Biochemist: The target is a Rieske domain-containing protein from Flavobacteriaceae, possibly just one domain of it: MKPYLYLFISLAFMACSKNSVDENCNFIPNIGVNESFNLVFEPFSRLSIGTSIYVPNYGYRGIFITNTGSGYVAFEATDPNHIPSPCSKLTLSGNNAICGCEDANTYNLFTGLPVNNSELRCRLKEYRAEKTGNTLRVYN

The starting design is an 82-residue minibinder: LIELIIILTIEYIETQQNLERVQRDRRQYLRQARAELGENAEDDPEVRRNLRRFDSAIKELKIERAELMIQITFAIFLLALQ

Modelled complex:
């Protein structure tokens, strides 16, 4: 039995283990958000019941907001199942957020949960969203 | 008046499309939850919370659809009076 072959197999296991950090779905920088949006004006006036919009320039790579009929839910536009990279920005498609990386990790914007891959450990980073009158406050 | 009927009909169609999409997403979510947690998936607090998000949107979309139908019907009635 050749010792260097065994050593190579062992190194391959270590490399796989190093890429999985079970405790840490928080690869995304924790950027403070405390914004008040006016639901009467664009783009928030397009936030119809059961629809989602993308709002750039808040959080790390922007936020998605979904109108659930009785309230709102807000999520970070960065795939939590990748170390942040140029491809890991999420883009809006209906009520889904789709990762730009090759795996195309897809999340439903009502729940923040993966749609097409039950093996994904991390859900979308959520921001609090509270409506008062025509004002939607989004914060963490 | 005809322009109003056209606008309201477009909004009705969009509301119906949204309703069908949210209903599909709810069914998909529940199937995934049952596959993971079994037939008692709806007893899980997180599953219940997520289903409430879908059900809230479905309820409000059905109300909006009904209101649009009433408005369209009234607008057609007013047109017939001209």
């Amino acid at each position: 039995m050749k010792p260097y072959l065994y050593l190579f197999i062992s190194l391959a296991f270590m490399a796989c283990s190093k890429n999985s950090v079970d405790e840490n779905c928080n690869f995304i920088p924790n950027i403070g958000v405390n914004e008040s949006f006016n639901l009467v004006f664009e783009p928030f006036s397009r936030l119809s019941i059961g629809t989602s919009i993308y709002v750039p320039n808040y959080g790390y790579r922007g936020i998605f907001i979904t109108n659930t009929g009785s309230g709102y839910v807000a999520f970070e536009a960065t795939d939590p199942n990748h170390i942040p990279s140029p491809c890991s920005k999420l883009t809006l498609s209906g009520n889904n957020a789709i990762c730009g990386c090759e795996d195309a990790n897809t999340y439903n914007l009502f729940t923040g949960l993966p749609v097409n891959n039950s093996e994904l450990r991390c859900r979308l980073k959520e921001y609090r969203a509270e409506k008062t009158g025509n004002t939607l406050r989004v914060y963490n | 008046l005809i322009e109003l009927i056209i606008i309201l009909t477009i909004e009705y169609i969009e509301t119906q499309q949204n309703l069908e999409r949210v209903q599909r997403d709810r069914r998909q979510y529940l199937r995934q939850a049952r596959a993971e947690l079994g037939e008692n998936a709806e007893d899980d607090p997180e599953v219940r919370r997520n289903l409430r998000r879908f059900d809230s949107a479905i309820k409000e979309l059905k109300i909006e659809r009904a209101e649009l139908m009433i408005q369209i019907t009234f607008a057609i009635f007013l047109l017939a009076l001209q």

Where do they meet?

Structural biologist: Two binder helices cover a patch around the target's loop residues F110 and T111. From helix 1, V22 touches target F110, and R21 hydrogen-bonds to target G50 and N95. From helix 2, R53, F54 and A57 gather around target F110, while E60 and L61 rest on target I49 and E46 pairs with target R123. All structures and binding changes here are computed, not measured.

Biochemist: Is there any binding penalty from L81Q?

Structural biologist: Yes, a large predicted one. Binder L81, near the end of helix 2, has no lasting contact with the target, yet the mutant cannot be placed reliably. The contacts don't explain this.

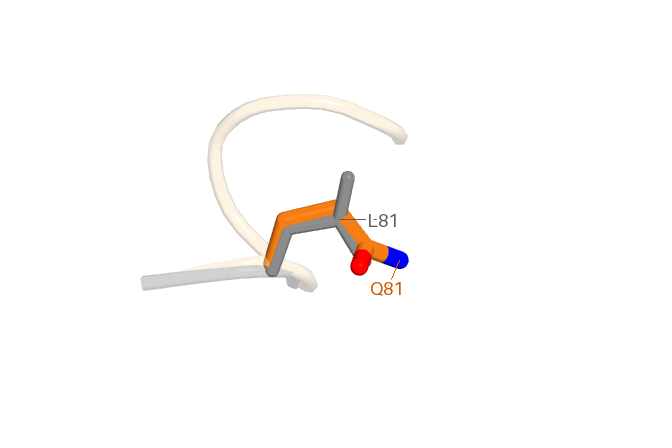
L81Q is overlaid on the earlier pose, old side chain gray and new orange, with no target residue (blue in other close-ups) near enough to draw. Each close-up shows one of several predicted models, with close polar atoms joined by dashes; the text goes by what most predictions agree on, which may be fewer bonds.

Biochemist: How would R53A change the interaction with the target?

Structural biologist: It is expected to weaken it greatly. The arginine lies against target T68, V73 and F110, hydrogen-bonds to the F110 backbone and forms a salt bridge with target E126. Alanine lacks both reach and charge, which probably explains why no dependable binding arrangement emerges.

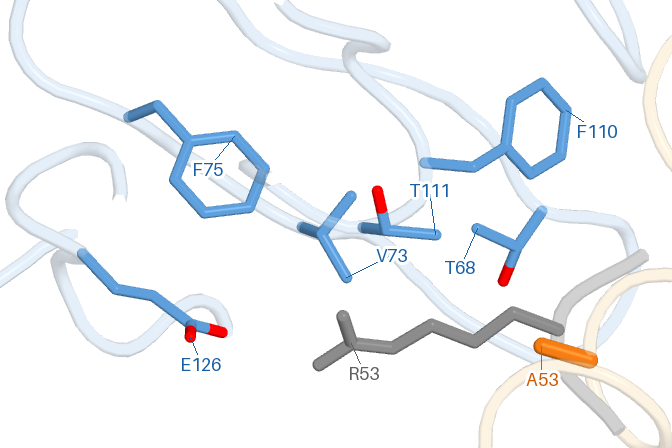
R53A is overlaid on the earlier pose beside target T68, V73, F110 and E126.

Biochemist: How would you describe the impact of F54P?

Structural biologist: Strongly negative, by prediction. The binder's phenylalanine sits against target F110 and T111; with proline, the placement becomes uncertain. Proline removes the aromatic surface and probably distorts helix 2 as well.

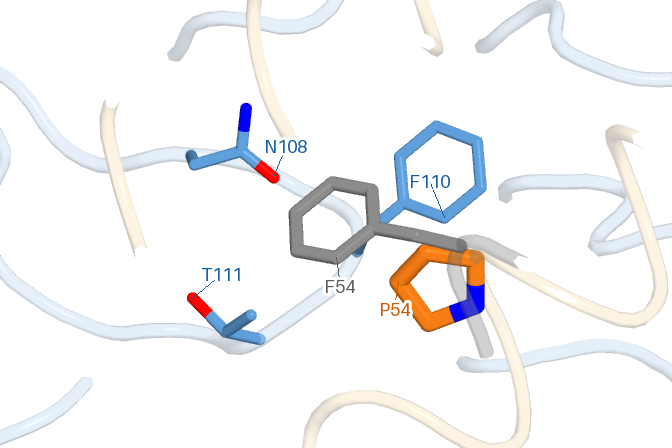
F54P is overlaid on the earlier pose beside target N108, F110 and T111.

Biochemist: How does N50T change affinity?

Structural biologist: Predicted affinity falls sharply. Binder N50, in helix 2, touches target T111, and the mutant finds no convincing fit. Threonine branches next to the backbone, which may suit this helical position poorly.

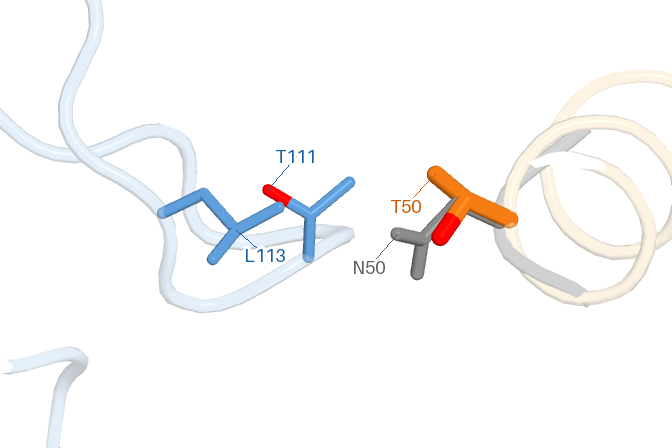
N50T is overlaid on the earlier pose beside target T111 and L113.

Biochemist: Does Q28N bind less well than the incumbent, our best design so far?

Structural biologist: Yes, far less well in the model. Binder Q28, in helix 1, only grazes target V115, yet shortening it leaves the complex uncertain. Asparagine is a poorer helix former, but that faint contact explains little.

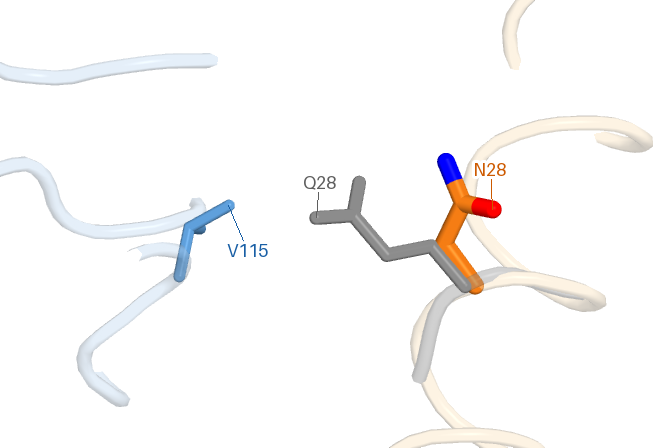
Q28N is overlaid on the earlier pose beside target V115.

Biochemist: Any penalty from D25S?

Structural biologist: None; it's a large predicted bonus, and this mutant becomes the incumbent. The aspartate in helix 1 merely brushes target N95 and N108, whereas serine hydrogen-bonds to N108. A small neutral side chain may also avoid the cost of stripping water from a poorly paired charge.

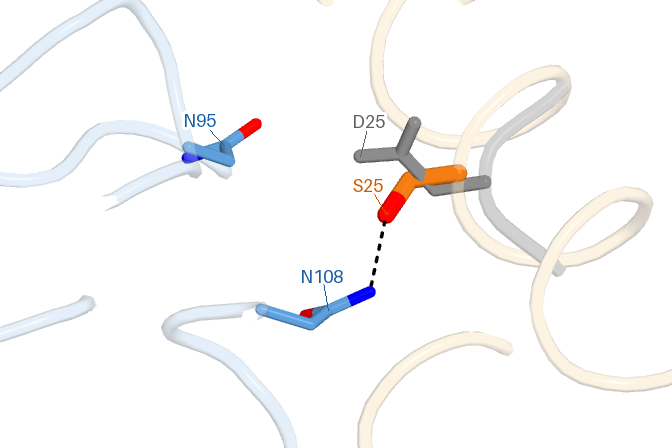
D25S is shown with target N95 and N108.

Biochemist: With D25S carried forward, how would Q32N change the interaction?

Structural biologist: It would weaken it severely, according to the prediction. Binder Q32, in helix 1, hydrogen-bonds to the backbone of target P114 and N116. In the mutant the binder shifts, putting N32 against target I49, while binder R21 stops packing against target N95 and binder S25 loses its bond. Glutamine's extra length seems to help hold the binder in position.

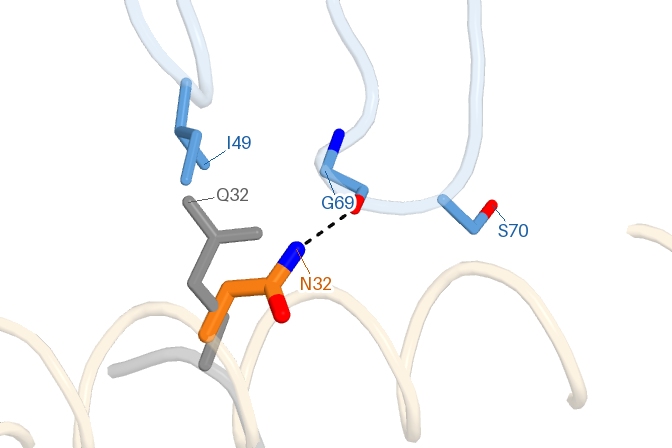
Q32N is shown with target I49, G69 and S70, the old binder overlaid on the new pose.

Biochemist: What is the impact of S25R?

Structural biologist: Very negative, the model suggests. The serine that bonds to target N108 is gone, and no trustworthy placement remains. Arginine is probably too bulky here, and it puts a charge back at this position.

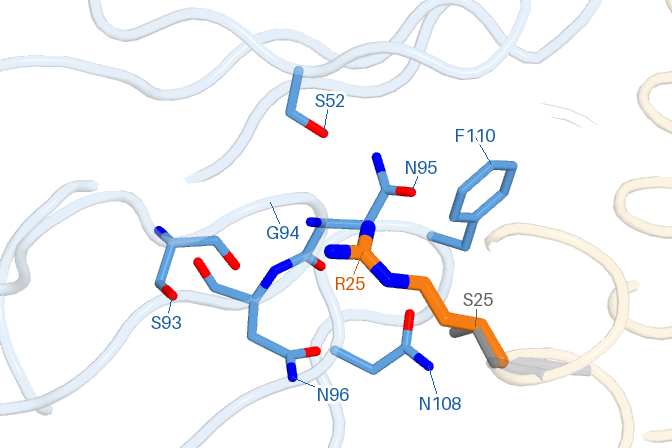
S25R is overlaid on the earlier pose near target G94, N95, N108 and F110.

Biochemist: What does S56Q do to affinity?

Structural biologist: It lowers computed affinity a great deal. Binder S56, in helix 2, hydrogen-bonds to the backbone of target T68 and S70 and to the S70 side chain. Glutamine only leans on S70, apparently too long for those close-range bonds. Binder R21 gains contact with target G94, but binder Q28 loses a hydrogen bond to target N116.

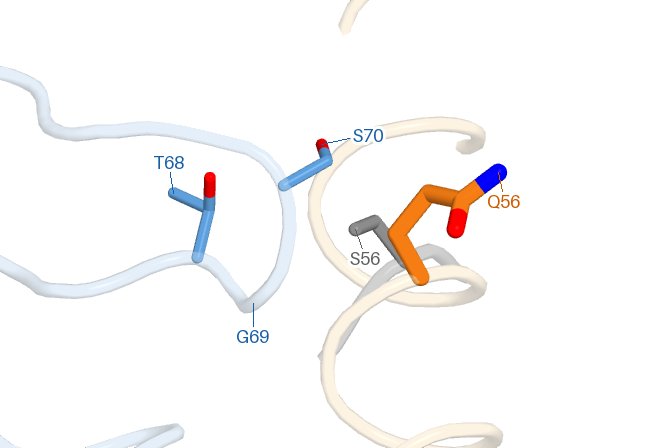
S56Q is shown with target T68, G69 and S70.

Biochemist: Does A57I bind less well than the incumbent?

Structural biologist: Yes, predicted binding is much poorer, with no reliable arrangement. Binder A57 nestles against target T68 and F110, close enough for a backbone-to-backbone hydrogen bond with T68. Isoleucine probably obstructs that approach.

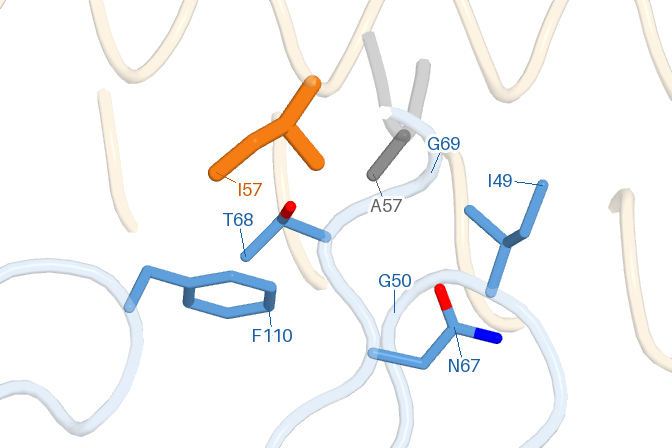
A57I is shown with target I49, T68, G69 and F110.

Biochemist: Does F54V carry a penalty?

Structural biologist: Yes, a heavy one in the model. In the incumbent, the ring spans target N108, F110 and T111, while valine reaches only F110. Binder R53 also loses its packing against target T68, and binder Q28 and Q32 lose hydrogen bonds, so the smaller side chain may unsettle the wider interface.

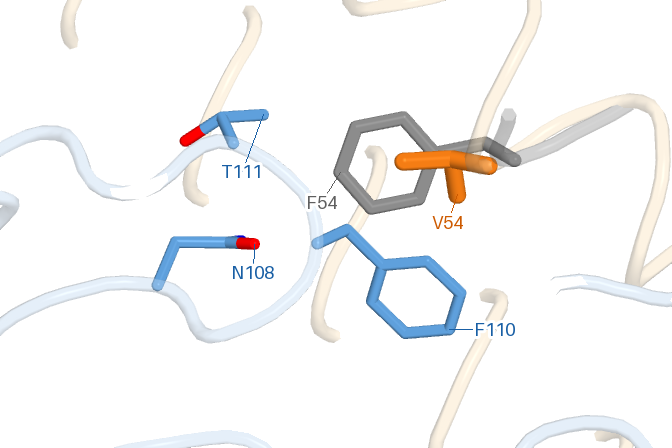
F54V is shown with target N108, F110 and T111.

Biochemist: How would E36R alter the interaction?

Structural biologist: It is predicted to weaken it. Binder E36, in helix 1, skims target S118, and arginine finds no steady partner. Nearby, binder Q32 trades its backbone bond with target N116 for a bond and packing with V115. That rearrangement or the reversed charge could matter, but the cause is unclear.

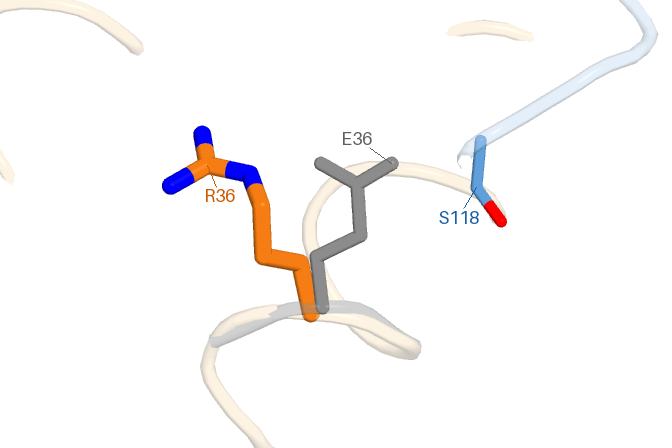
E36R is shown with target S118.

Biochemist: How would you describe the effect of F54M?

Structural biologist: Most likely negligible for predicted binding, so the incumbent stays. Methionine keeps only the contact with target F110, but its long, flexible, nonpolar chain may stand in for the ring. Binder R21 picks up target G94, while binder S25 loses its bond to target N108, hinting that this bond is not the whole benefit of D25S.

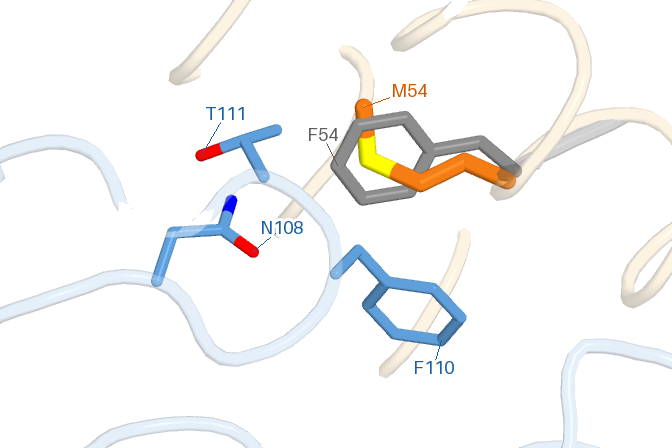
F54M is shown with target N108, F110 and T111.

Biochemist: How does R49W change affinity?

Structural biologist: Modelled affinity drops. Binder R49, in helix 2, sits near target R123, another positive charge. Tryptophan removes that apparent repulsion but makes no stable contact itself. Binder R21 gains target G94, while binder Q28 loses its bond to target N116. Replacing an awkward charge with an unpartnered aromatic ring seems a poor trade.

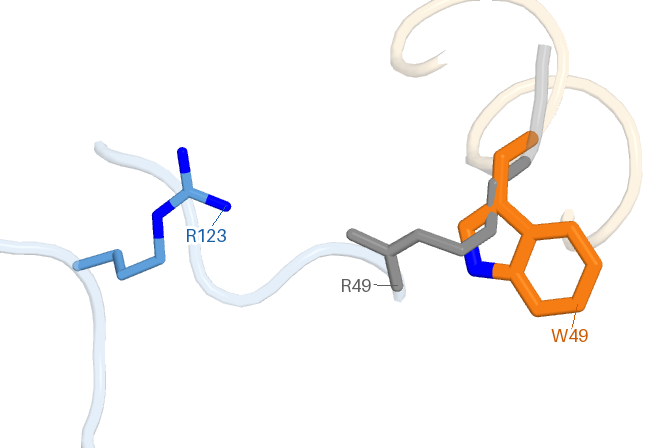
R49W is shown with target R123.

Biochemist: Does F54Y bind less well than the incumbent?

Structural biologist: Yes, it is expected to bind far less well. Tyrosine stays against target F110 and hydrogen-bonds to target N108, but gives up the packing on N108 and T111. Accommodating the hydroxyl may displace the ring, so an added hydrogen bond need not be a net gain.

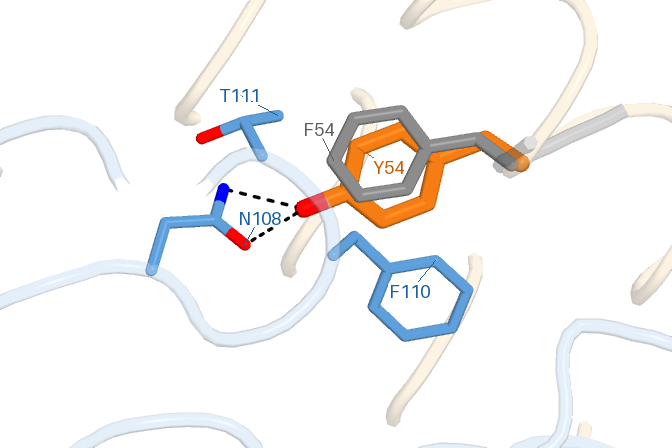
F54Y is shown with target N108, F110 and T111.

Biochemist: Any binding cost to F54T?

Structural biologist: Yes, a clear predicted cost. Threonine retains target F110 but not N108 or T111, probably being too small. Binder Q28 loses its bond to target N116, while binder R21, S25 and Y29 gain contacts with target G94, F110 and L113, respectively. Those may explain why it suffers less than the similarly sized valine.

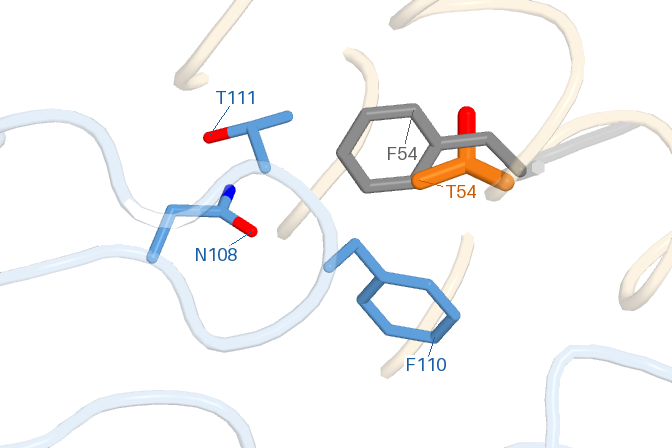
F54T is shown with target N108, F110 and T111.

Biochemist: How would N50F change the interaction?

Structural biologist: It is predicted to strengthen it, and it joins D25S in the new incumbent. Asparagine touches only target T111, while phenylalanine extends to target L113. Binder R21 also gains contact with target G94. The ring plausibly covers nonpolar surface that asparagine and threonine are too short to cover.

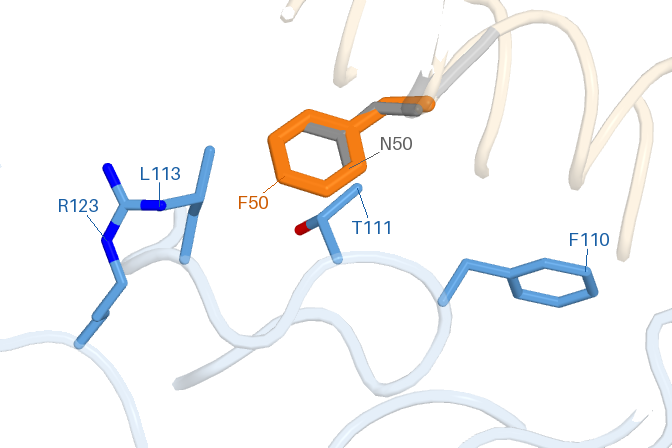
N50F is shown with target F110, T111, L113 and R123.

Biochemist: On that background, what is the impact of V22Y?

Structural biologist: Strongly negative in the prediction. Binder V22 fits against target G50 and F110, and with tyrosine the complex is poorly defined. There is probably too little room for a large ring.

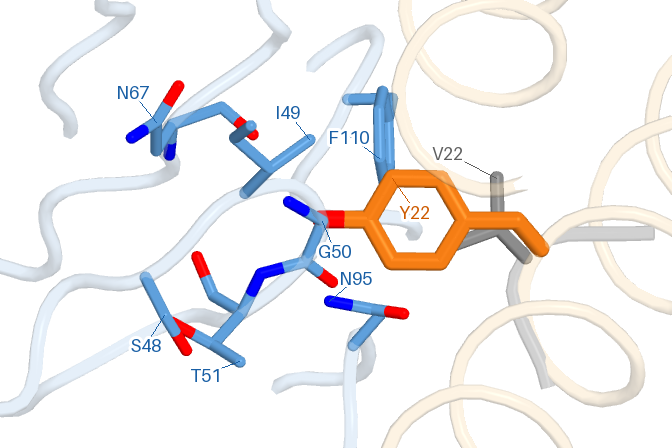
V22Y is overlaid on the earlier pose near target I49, G50, N95 and F110.

Biochemist: How does E60T affect affinity?

Structural biologist: Predicted affinity is about unchanged, and the incumbent stands. The glutamate touches target I49 and G69, while threonine keeps only I49. Neither the charge nor the glycine contact appears essential.

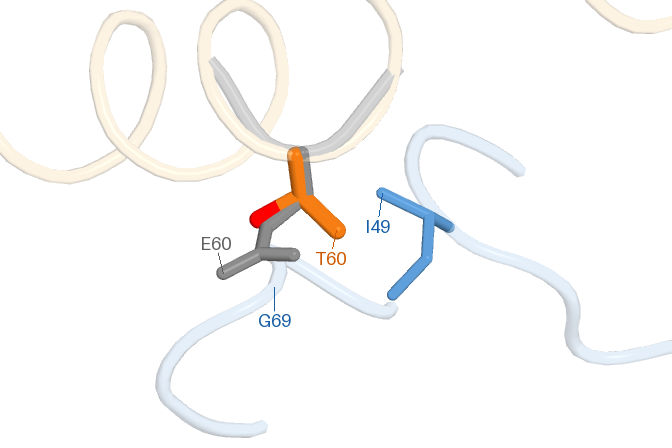
E60T is shown with target I49 and G69.

Biochemist: Which design comes out best overall?

Structural biologist: D25S+N50F, which has a confidently modelled interface and is predicted to bind far better than the start: LIELIIILTIEYIETQQNLERVQRSRRQYLRQARAELGENAEDDPEVRRFLRRFDSAIKELKIERAELMIQITFAIFLLALQ

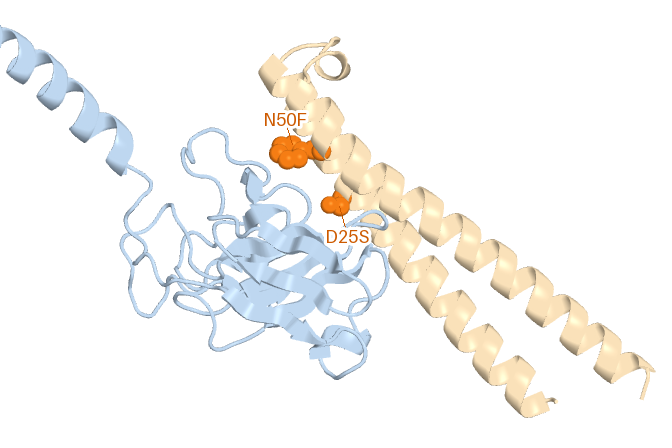
The final complex is shown with the target pale blue, the binder pale orange and the side chains of D25S+N50F as orange spheres.

Biochemist: So what does this target want from a binder?

Structural biologist: The predictions favor nonpolar cover over target F110, T111 and L113. On the binder, that means phenylalanine at 50 and phenylalanine or methionine at 54, with compact V22 and A57 where space looks tight. They also favor polar binder side chains of the appropriate length: R53 reaching target E126 and the F110 backbone, Q32 reaching the backbone of target P114 and N116, and serines at 25 and 56 facing target N108 and S70. Binder position 60 tolerates threonine.

They argue against adding bulk at binder positions 22, 25, 56 and 57, putting charge at 25, shortening 28, 32 or 53, and placing threonine at 50 or proline, valine, threonine or tyrosine at 54. Even the binder's peripheral E36, R49 and L81 deserve caution, since the replacement tried at each lowers predicted binding.